# A nanobody against a bacterial nucleotidyl transferase domain

The surface this nanobody covers is a patch of aromatic side chains bordered by charged ones, spread over helices, strands and loops. It belongs to a bacterial polymerase nucleotidyl transferase domain-containing protein. All structures and outcomes here are computed predictions, and none has been checked by experiment.

Target sequence: MTDQQTNDILIELKNKILQKYKLTEMRLFGSRARGDSGRHSDIDIFVRISDVNRATEEAVFDLAYETELAYNCLIDIFVFDDKALGGIHFWTPVYQNILREGLVI

Starting nanobody: EVQLVESGGGLVQPGGSLTLSCAASGFTSSLRVVAWYRQAPGKKRELVAGIYGRSLIDYMDSVKGRFTISRDNAKNSVYLQMNSLRAEDTAVYYCAASTSIGFGPDYWGQGTLVTVSS

Co-folded model of the target and the binder:
């Protein structure tokens, strides 16, 4: 999968999320953002959506899964809102990595 | 429901190594995060290492380069390889997991004690 195909898929996924949710940020990160990915590397995606709950998170996971099937790719998608930054230990290391390496889509 | 059972704790000398194991059972296909936490006496529980999604791994600063987290999906197991152990690594170590990246751990193991002492 080429870098252009990756960007086209990301823009399509972004637009699908925007149709249903208040998406405030999307970033590509990981090996594809660094430029050291292989052909079969995961597409690592960060999204920030206002007022996330578990149902919202699962719906976004389902969109990512549909995209995986349609384009024969592997997506890891990480769904955040502002509330998660304050109270959940899982977010601090992951979020810092995304800020360091992430490319705004 | 998911159950997590840790093993591999024990007494070890400074500079030594231990491998902690966490066996996961139940409905594990929905787990998005697996992690190791530790709690030393009189201190708050702190995140040691985590696997987020398929491939994103991070470590607390004090263990980076010494500890390695890994996952074996075929065995439904998570591991923490601890090398170059120090006295300050003494703690009860807990396996934790979550169905959500954005919300805290849903499941905790019982803990396994690691003591680093000469």
């Amino acid at each position: 999968m080429t870098d252009q195909q990756t960007n086209d898929i990301l823009i399509e996924l972004k637009n699908k999320i925007l149709q249903k949710y208040k998406l405030t940020e999307m970033r590509l990160f990981g090996s594809r953002a660094r430029g050291d990915s292989g052909r079969h590397s995961d597409i690592d995606i960060f999204v920030r959506i206002s007022d996330v709950n578990r149902a919202t998170e699962e719906a976004v996971f389902d969109l990512a899964y549909e995209t995986e099937l349609a384009y024969n790719c592997l997506i890891d998608i990480f769904v955040f809102d502002d509330k998660a930054l304050g109270g959940i230990h899982f977010w601090t290391p992951v979020y810092q990595n995304i800020l360091r390496e992430g490319l705004v889509i | 429901e998911v159950q997590l059972v840790e093993s591999g704790g024990g007494l070890v000398q400074p500079g030594g190594s231990l491998t902690l194991s966490c066996a996961a059972s139940g409905f594990t296909s929905s787990l998005r995060v697996v992690a190791w936490y530790r709690q030393a006496p009189g201190k708050k529980r702190e995140l040691v290492a985590g696997i987020y999604g398929r491939s994103l791994i991070d470590y607390m600063d004090s263990v980076k380069g010494r500890f390695t987290i890994s996952r074996d999906n075929a065995k439904n197991s998570v591991y923490l390889q601890m090398n170059s152990l120090r006295a300050e690594d003494t703690a009860v170590y807990y396996c934790a997991a979550s169905t959500s990246i954005g919300f805290g751990p849903d499941y905790w193991g019982q803990g396994t004690l690691v003591t680093v002492s000469s």

Numbering runs sequentially along each chain, without an antibody scheme. At the start, the binder's CDR1 rests R32 on target F61. CDR2 lays Y52 and L56 against target F78 and its neighbours, while binder R54 pairs with target E68 and D76. CDR3 hydrogen-bonds to target E57 and meets the target's own R54 through T99, F103 and D106.

Each design is made from the best one so far, the baseline, and its substitutions carry forward only if it does better.

## The CDR3 and CDR2 contacts

G102L, in CDR3, is predicted to improve binding. The glycine offers only backbone hydrogen bonds, to target E57 and W91. Leucine keeps the bond to E57, gives up the one to W91 and settles against target V52, probably burying nonpolar surface that glycine cannot cover. This design becomes the baseline.

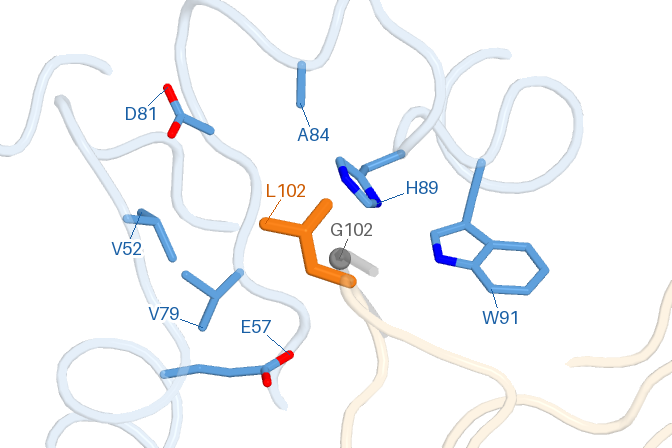
G102L, with the old residue in gray, the new one in orange and target residues, including V52, E57 and W91, in blue. Dashes in these pictures mark polar contacts in a single prediction; the description keeps to bonds found in a majority of the models.

Y52F, in CDR2, leaves predicted binding about the same. The baseline's tyrosine lies against target F78 and W91, whereas phenylalanine touches F90 and W91. The hydroxyl appears dispensable, but with no gain, tyrosine stays.

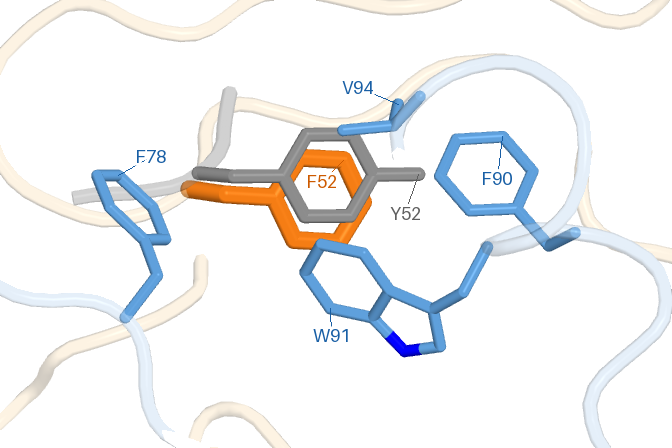
Y52F among target F78, F90, W91 and V94.

With D106E, in CDR3, the modelled interface deteriorates. Aspartate forms a salt bridge with target R54, while the longer glutamate finds no lasting partner in this design. New contacts elsewhere, including binder V33 on target W91, apparently do not compensate.

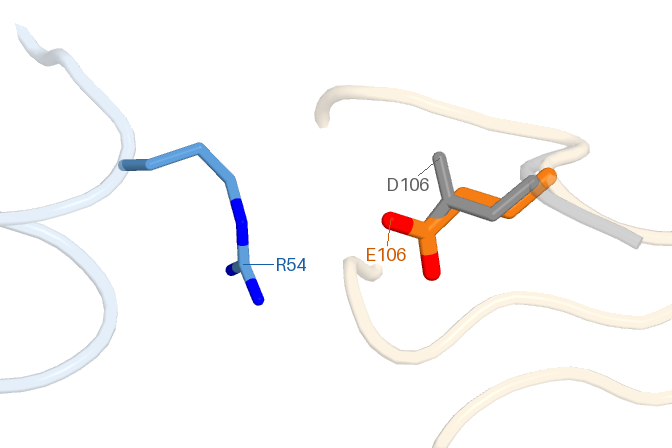
D106E and target R54.

L56M, in CDR2, makes no appreciable difference to the modelled interface. Methionine covers target F29, F78 and V94 just as leucine does, which suggests that either flexible, nonpolar side chain suits this spot.

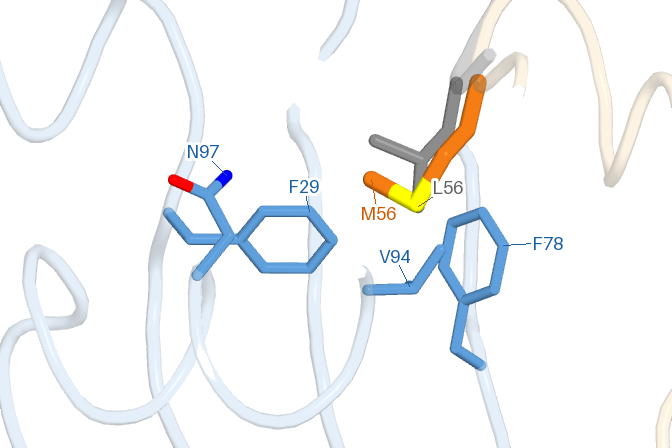
L56M beside target F29, F78 and V94.

Predicted binding holds steady with D58T. At this edge of CDR2, aspartate only grazes target P93, and threonine leans on target F90 instead. The exchange brings no clear benefit, so the baseline still carries G102L alone.

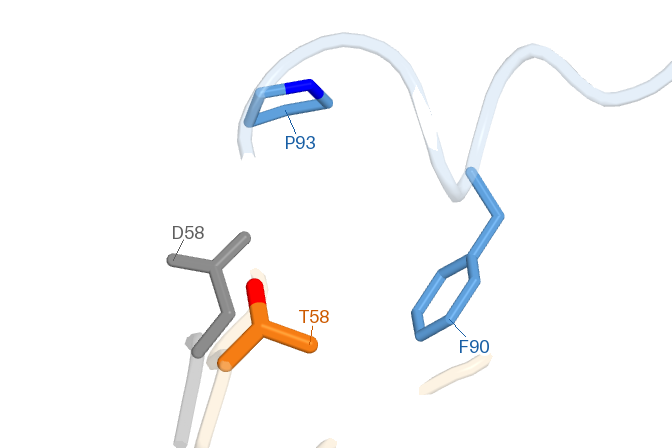
D58T with target F90 and P93.

## Where the three loops meet the target

Combining Y52G with S100Y is predicted to impair binding severely. The baseline has Y52 on target F78 and W91, and S100, in CDR3, hydrogen-bonded to target E57. The altered nanobody cannot be placed reliably on the target. Losing a ring in one loop or crowding a polar site in the other could each be responsible.

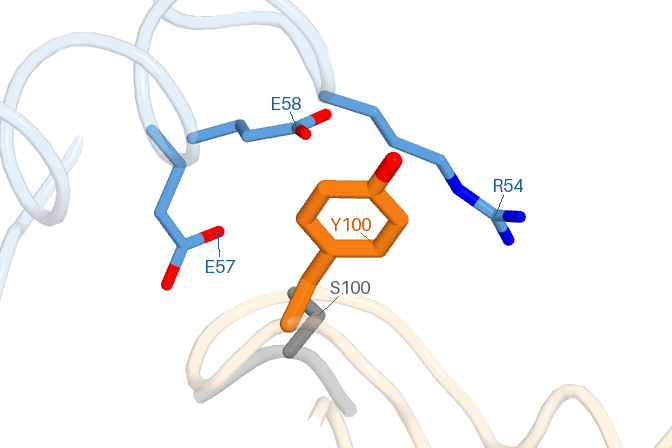
S100Y near target R54, E57 and E58.

R32K with I101S leaves the modelled interface about as good as before. Lysine keeps arginine's contact with target F61, adding a salt bridge to D76 and a hydrogen bond to the I77 backbone. In CDR3, serine lacks isoleucine's contacts with target F61 and W91, but its hydroxyl bonds to E57 and the V79 backbone. Binder L102 also loses its bond to E57. Gains and losses seem to cancel, and neither substitution is kept.

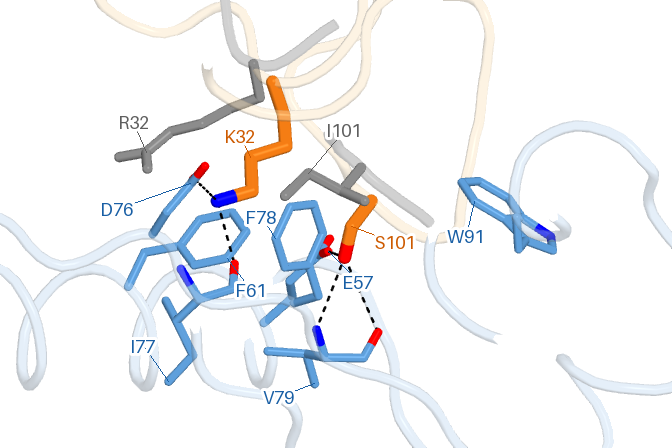
R32K and I101S with target E57, F61, D76, I77, F78 and V79.

The modelled interface deteriorates sharply with R32V and F103Y. Valine, much shorter than arginine, no longer holds target F61. In CDR3, tyrosine stays against target N53 and R54 but hydrogen-bonds to the backbone of V52, a residue that phenylalanine packs against. The cost cannot be assigned to either substitution alone.

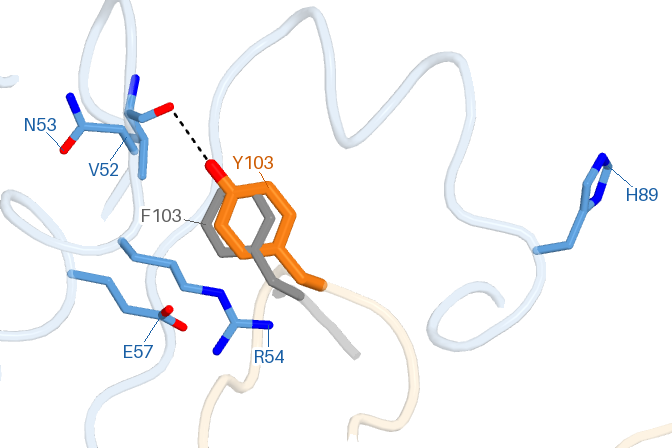
F103Y beside target V52, N53 and R54.

Y52I together with D58Q is predicted to improve binding. Isoleucine takes over tyrosine's contacts with target F78 and W91. Glutamine, longer than aspartate and uncharged, extends across target F90, P93 and V94, and binder R54 gains a salt bridge to target D42. Fuller coverage of the nonpolar patch is a plausible reason, though neither substitution is tested alone. Both join G102L in the baseline.

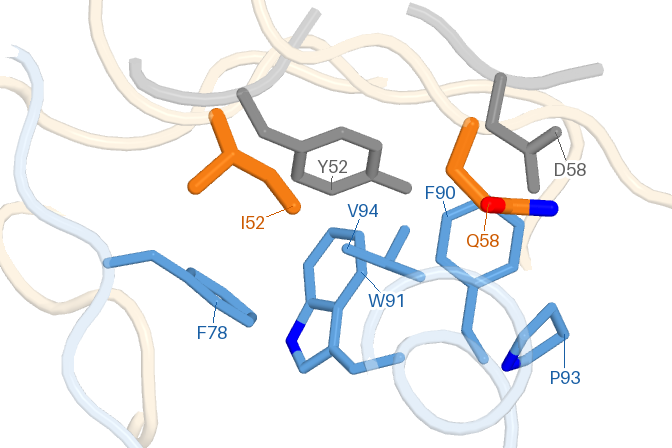
Y52I and D58Q with target F78, F90, W91, P93 and V94.

## CDR3 beside target V52 and R54

F103L with D106S greatly impairs predicted binding. In the baseline, the F103 ring lies along target V52, N53 and R54, and D106 pairs with that same arginine. The new design has no dependable modelled placement, perhaps because it removes both the ring and the charge that hold this stretch.

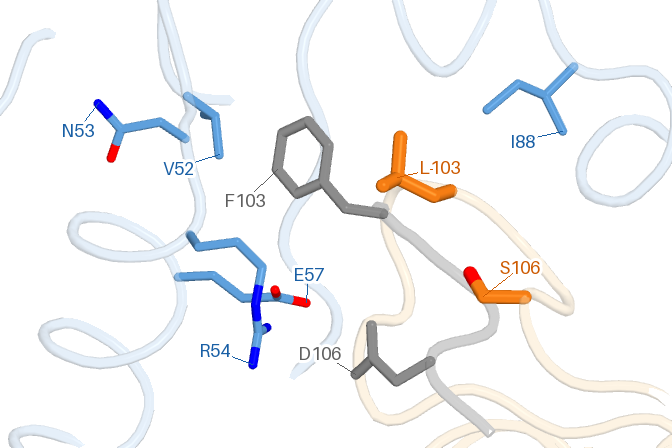
F103L and D106S near target V52, N53 and R54.

L102G restores the starting glycine, and the modelled interface deteriorates. The backbone bond to target E57 survives, but leucine's packing, which now spans target V52, V79 and F80, disappears. Binder I101 also leaves target F61. This supports the idea that position 102 benefits from nonpolar bulk.

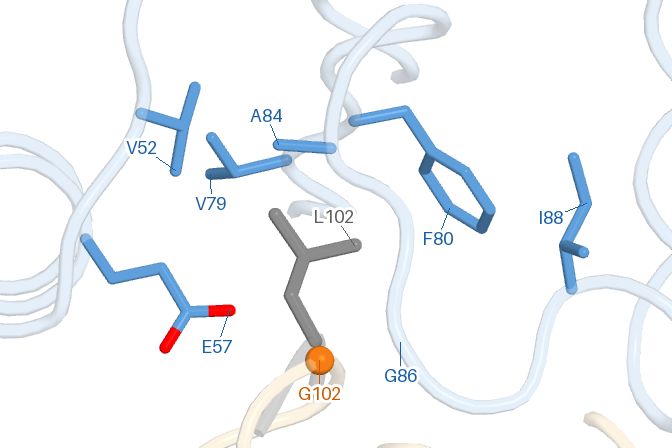
L102G with target V52, E57, V79 and F80.

## Around target F61 and D76

R32N plus I52V is predicted to impair binding. Valine still reaches target F78 and W91, but asparagine loses arginine's hold on F61. Binder R54 also lets go of target E68 and the I75 backbone, and binder T99 loses its bond to target R54. The contacts point more toward position 32, without isolating it.

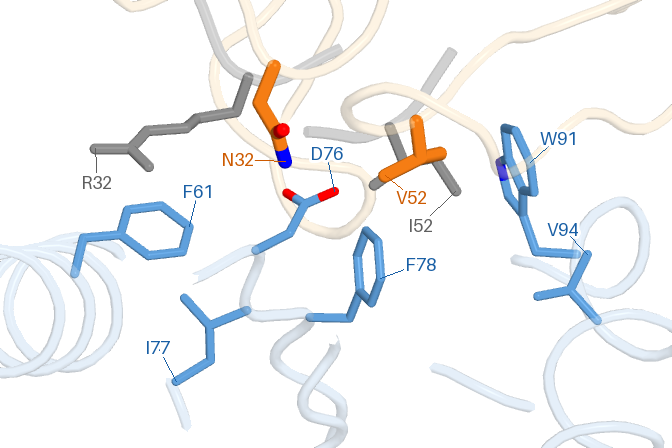
R32N and I52V with target F61, F78 and W91.

R32W on its own also impairs predicted binding. Tryptophan keeps the contact with target F61 and adds I77, yet binder R54 again loses target E68 and I75, and binder T99 loses target R54. The bulky ring may shift the neighbouring loops, so touching F61 does not seem to be enough.

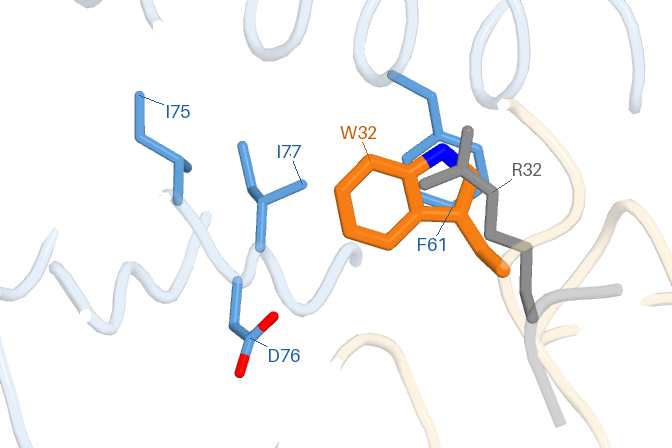
R32W beside target F61, I75, D76 and I77.

With R32H and G53P, the modelled interface deteriorates. Histidine remains on target F61, and proline, in CDR2, presses on target D76, which glycine only brushes. Binder S55 gains a hydrogen bond to D76, while binder L102 trades target V79 for D81. These contacts do not readily explain the decline.

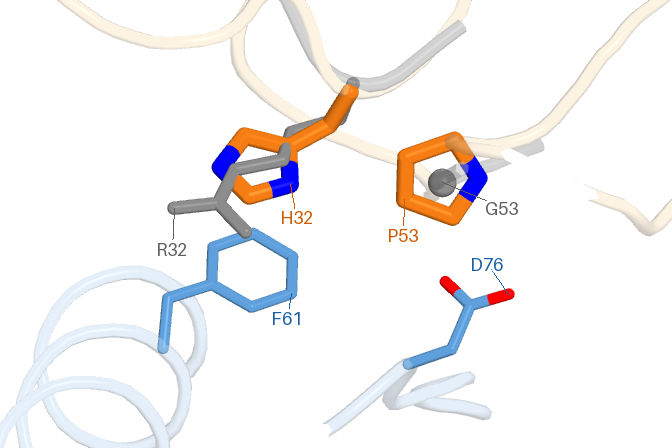
R32H and G53P with target F61 and D76.

Pairing L56F with I101Y is predicted to impair binding. Phenylalanine retains target F29 and F78 but loses leucine's contact with V94. Tyrosine keeps isoleucine's contacts, adding packing against target W91 and a hydrogen bond to D76, while neighbouring binder L102 loses its backbone bond to target E57. Making room for the larger rings may cost more than the additions return.

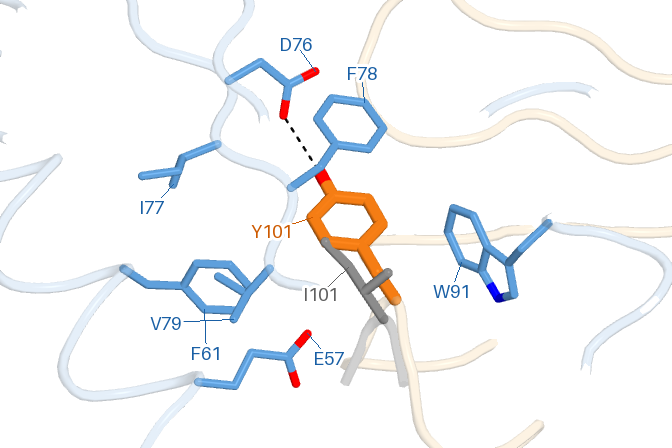
I101Y among target E57, F61, D76, F78 and W91.

## The CDR3 tip and the aromatic patch

F103Q alone makes the modelled interface deteriorate drastically. Without the phenyl ring on target V52, N53 and R54, no trustworthy arrangement of the complex emerges. A flat ring can shield valine and the hydrocarbon part of arginine, a job that flexible, polar glutamine probably does poorly.

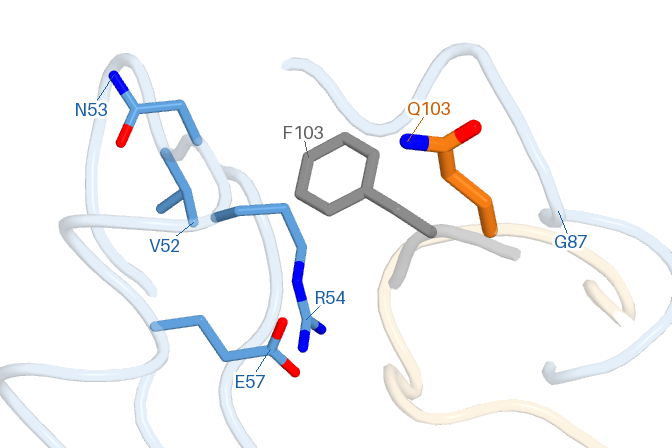
F103Q near target V52, N53, R54 and E57.

L102Y with D106E impairs predicted binding. Tyrosine touches target V52 and A84 and bonds to the V79 and D81 backbones, but lacks leucine's contact with F80 and backbone bond to E57. Binder I101 loses target F61 too. Glutamate keeps the salt bridge to target R54 this time, so a broken bridge cannot be the cause, although D106E is unfavorable alone in the earlier design.

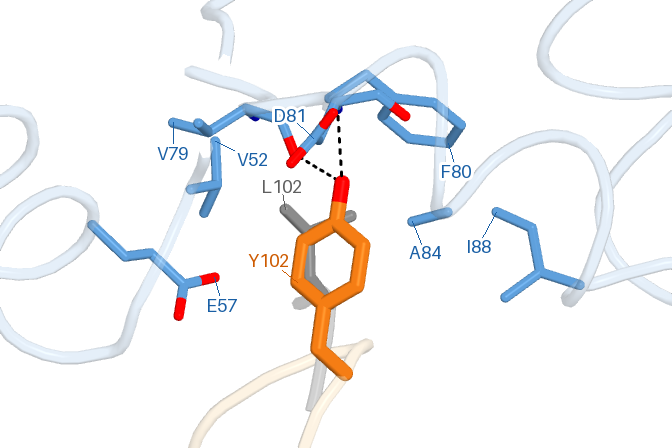
L102Y with target V52, V79, F80, D81 and A84.

L56N with F103W leaves predicted binding essentially unchanged. Asparagine gives up target F29 and V94, stays on F78 and hydrogen-bonds to D76, while binder R54 loses its bridge to target D42. Tryptophan covers target V52, N53 and R54 as phenylalanine does, suggesting room for a larger ring. The baseline stays as it is.

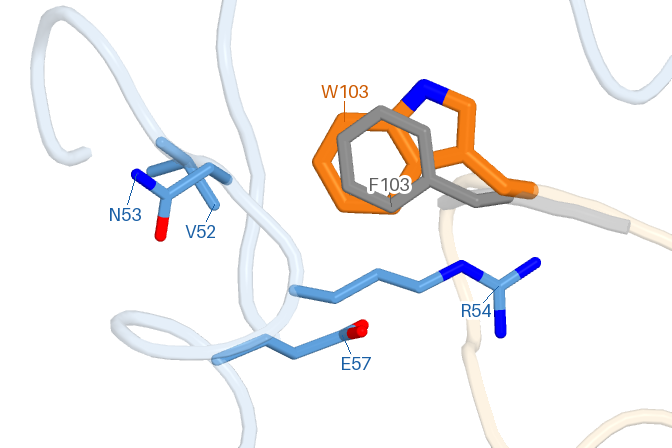
F103W beside target V52, N53, R54 and E57.

With I52F and L102I, the modelled interface improves. Binder position 52 moves from target F78 to F90 while keeping W91. At 102, isoleucine holds target V52 and F80, exchanges V79 for A84 and drops the backbone bond to E57. Binder I101 gains packing on target W91, though binder R54 loses target D42 and binder Q58 loses target P93. A snugger nonpolar fit may outweigh those losses. The credit belongs to the pair, and both are kept.

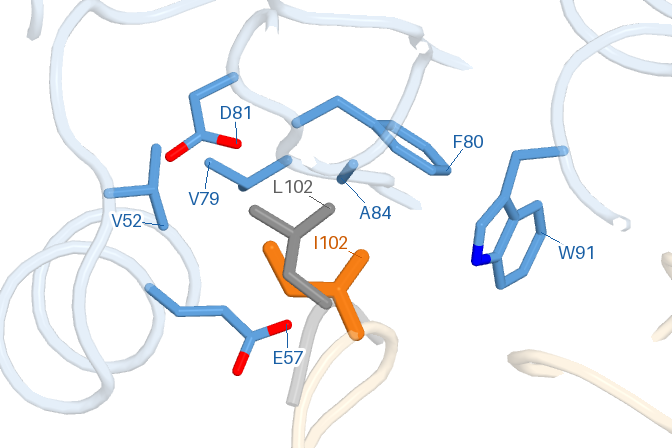
L102I among target V52, E57, F80, A84 and W91.

## The whole interface

That design is the best overall. It differs from the start by Y52F, D58Q and G102I, and is predicted to bind far better, with a confidently modelled interface.

Final nanobody: EVQLVESGGGLVQPGGSLTLSCAASGFTSSLRVVAWYRQAPGKKRELVAGIFGRSLIQYMDSVKGRFTISRDNAKNSVYLQMNSLRAEDTAVYYCAASTSIIFGPDYWGQGTLVTVSS

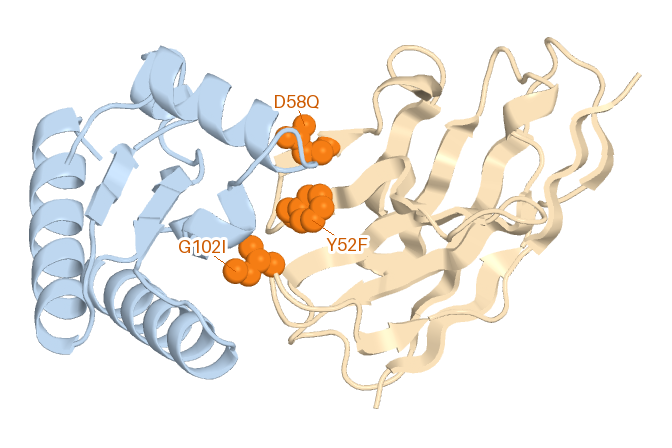
The final complex, with the target in pale blue, the binder in pale orange and the side chains of Y52F, D58Q and G102I as orange spheres.

Against this target, the predictions favor nonpolar packing framed by charged contacts. In CDR3, that means leucine or isoleucine at 102 against target V52 and F80, and an aromatic ring at 103 along target V52, N53 and R54. Phenylalanine serves there and tryptophan appears tolerated, while tyrosine occurs only in a pair that fares very poorly. Aspartate is preferred at 106, opposite target R54, and binder S100 and the I101 backbone supply hydrogen bonds to target E57.

In CDR2, the favored designs place a hydrophobic side chain at 52 against target W91 and glutamine at 58 across target F90 and V94, although those gains come from paired substitutions. Position 56 accepts some variety. Binder R54 bridges to target E68 but is never varied, so its importance is inferred from contacts. In CDR1, the models lean toward a long, positive side chain at 32 beside target F61.

The predictions argue against glycine at binder position 102, glutamine at 103, glutamate at 106 and tryptophan at 32. They also caution against adding bulk just to gain a local contact, since a larger ring can come with lost hydrogen bonds and salt bridges elsewhere in the interface.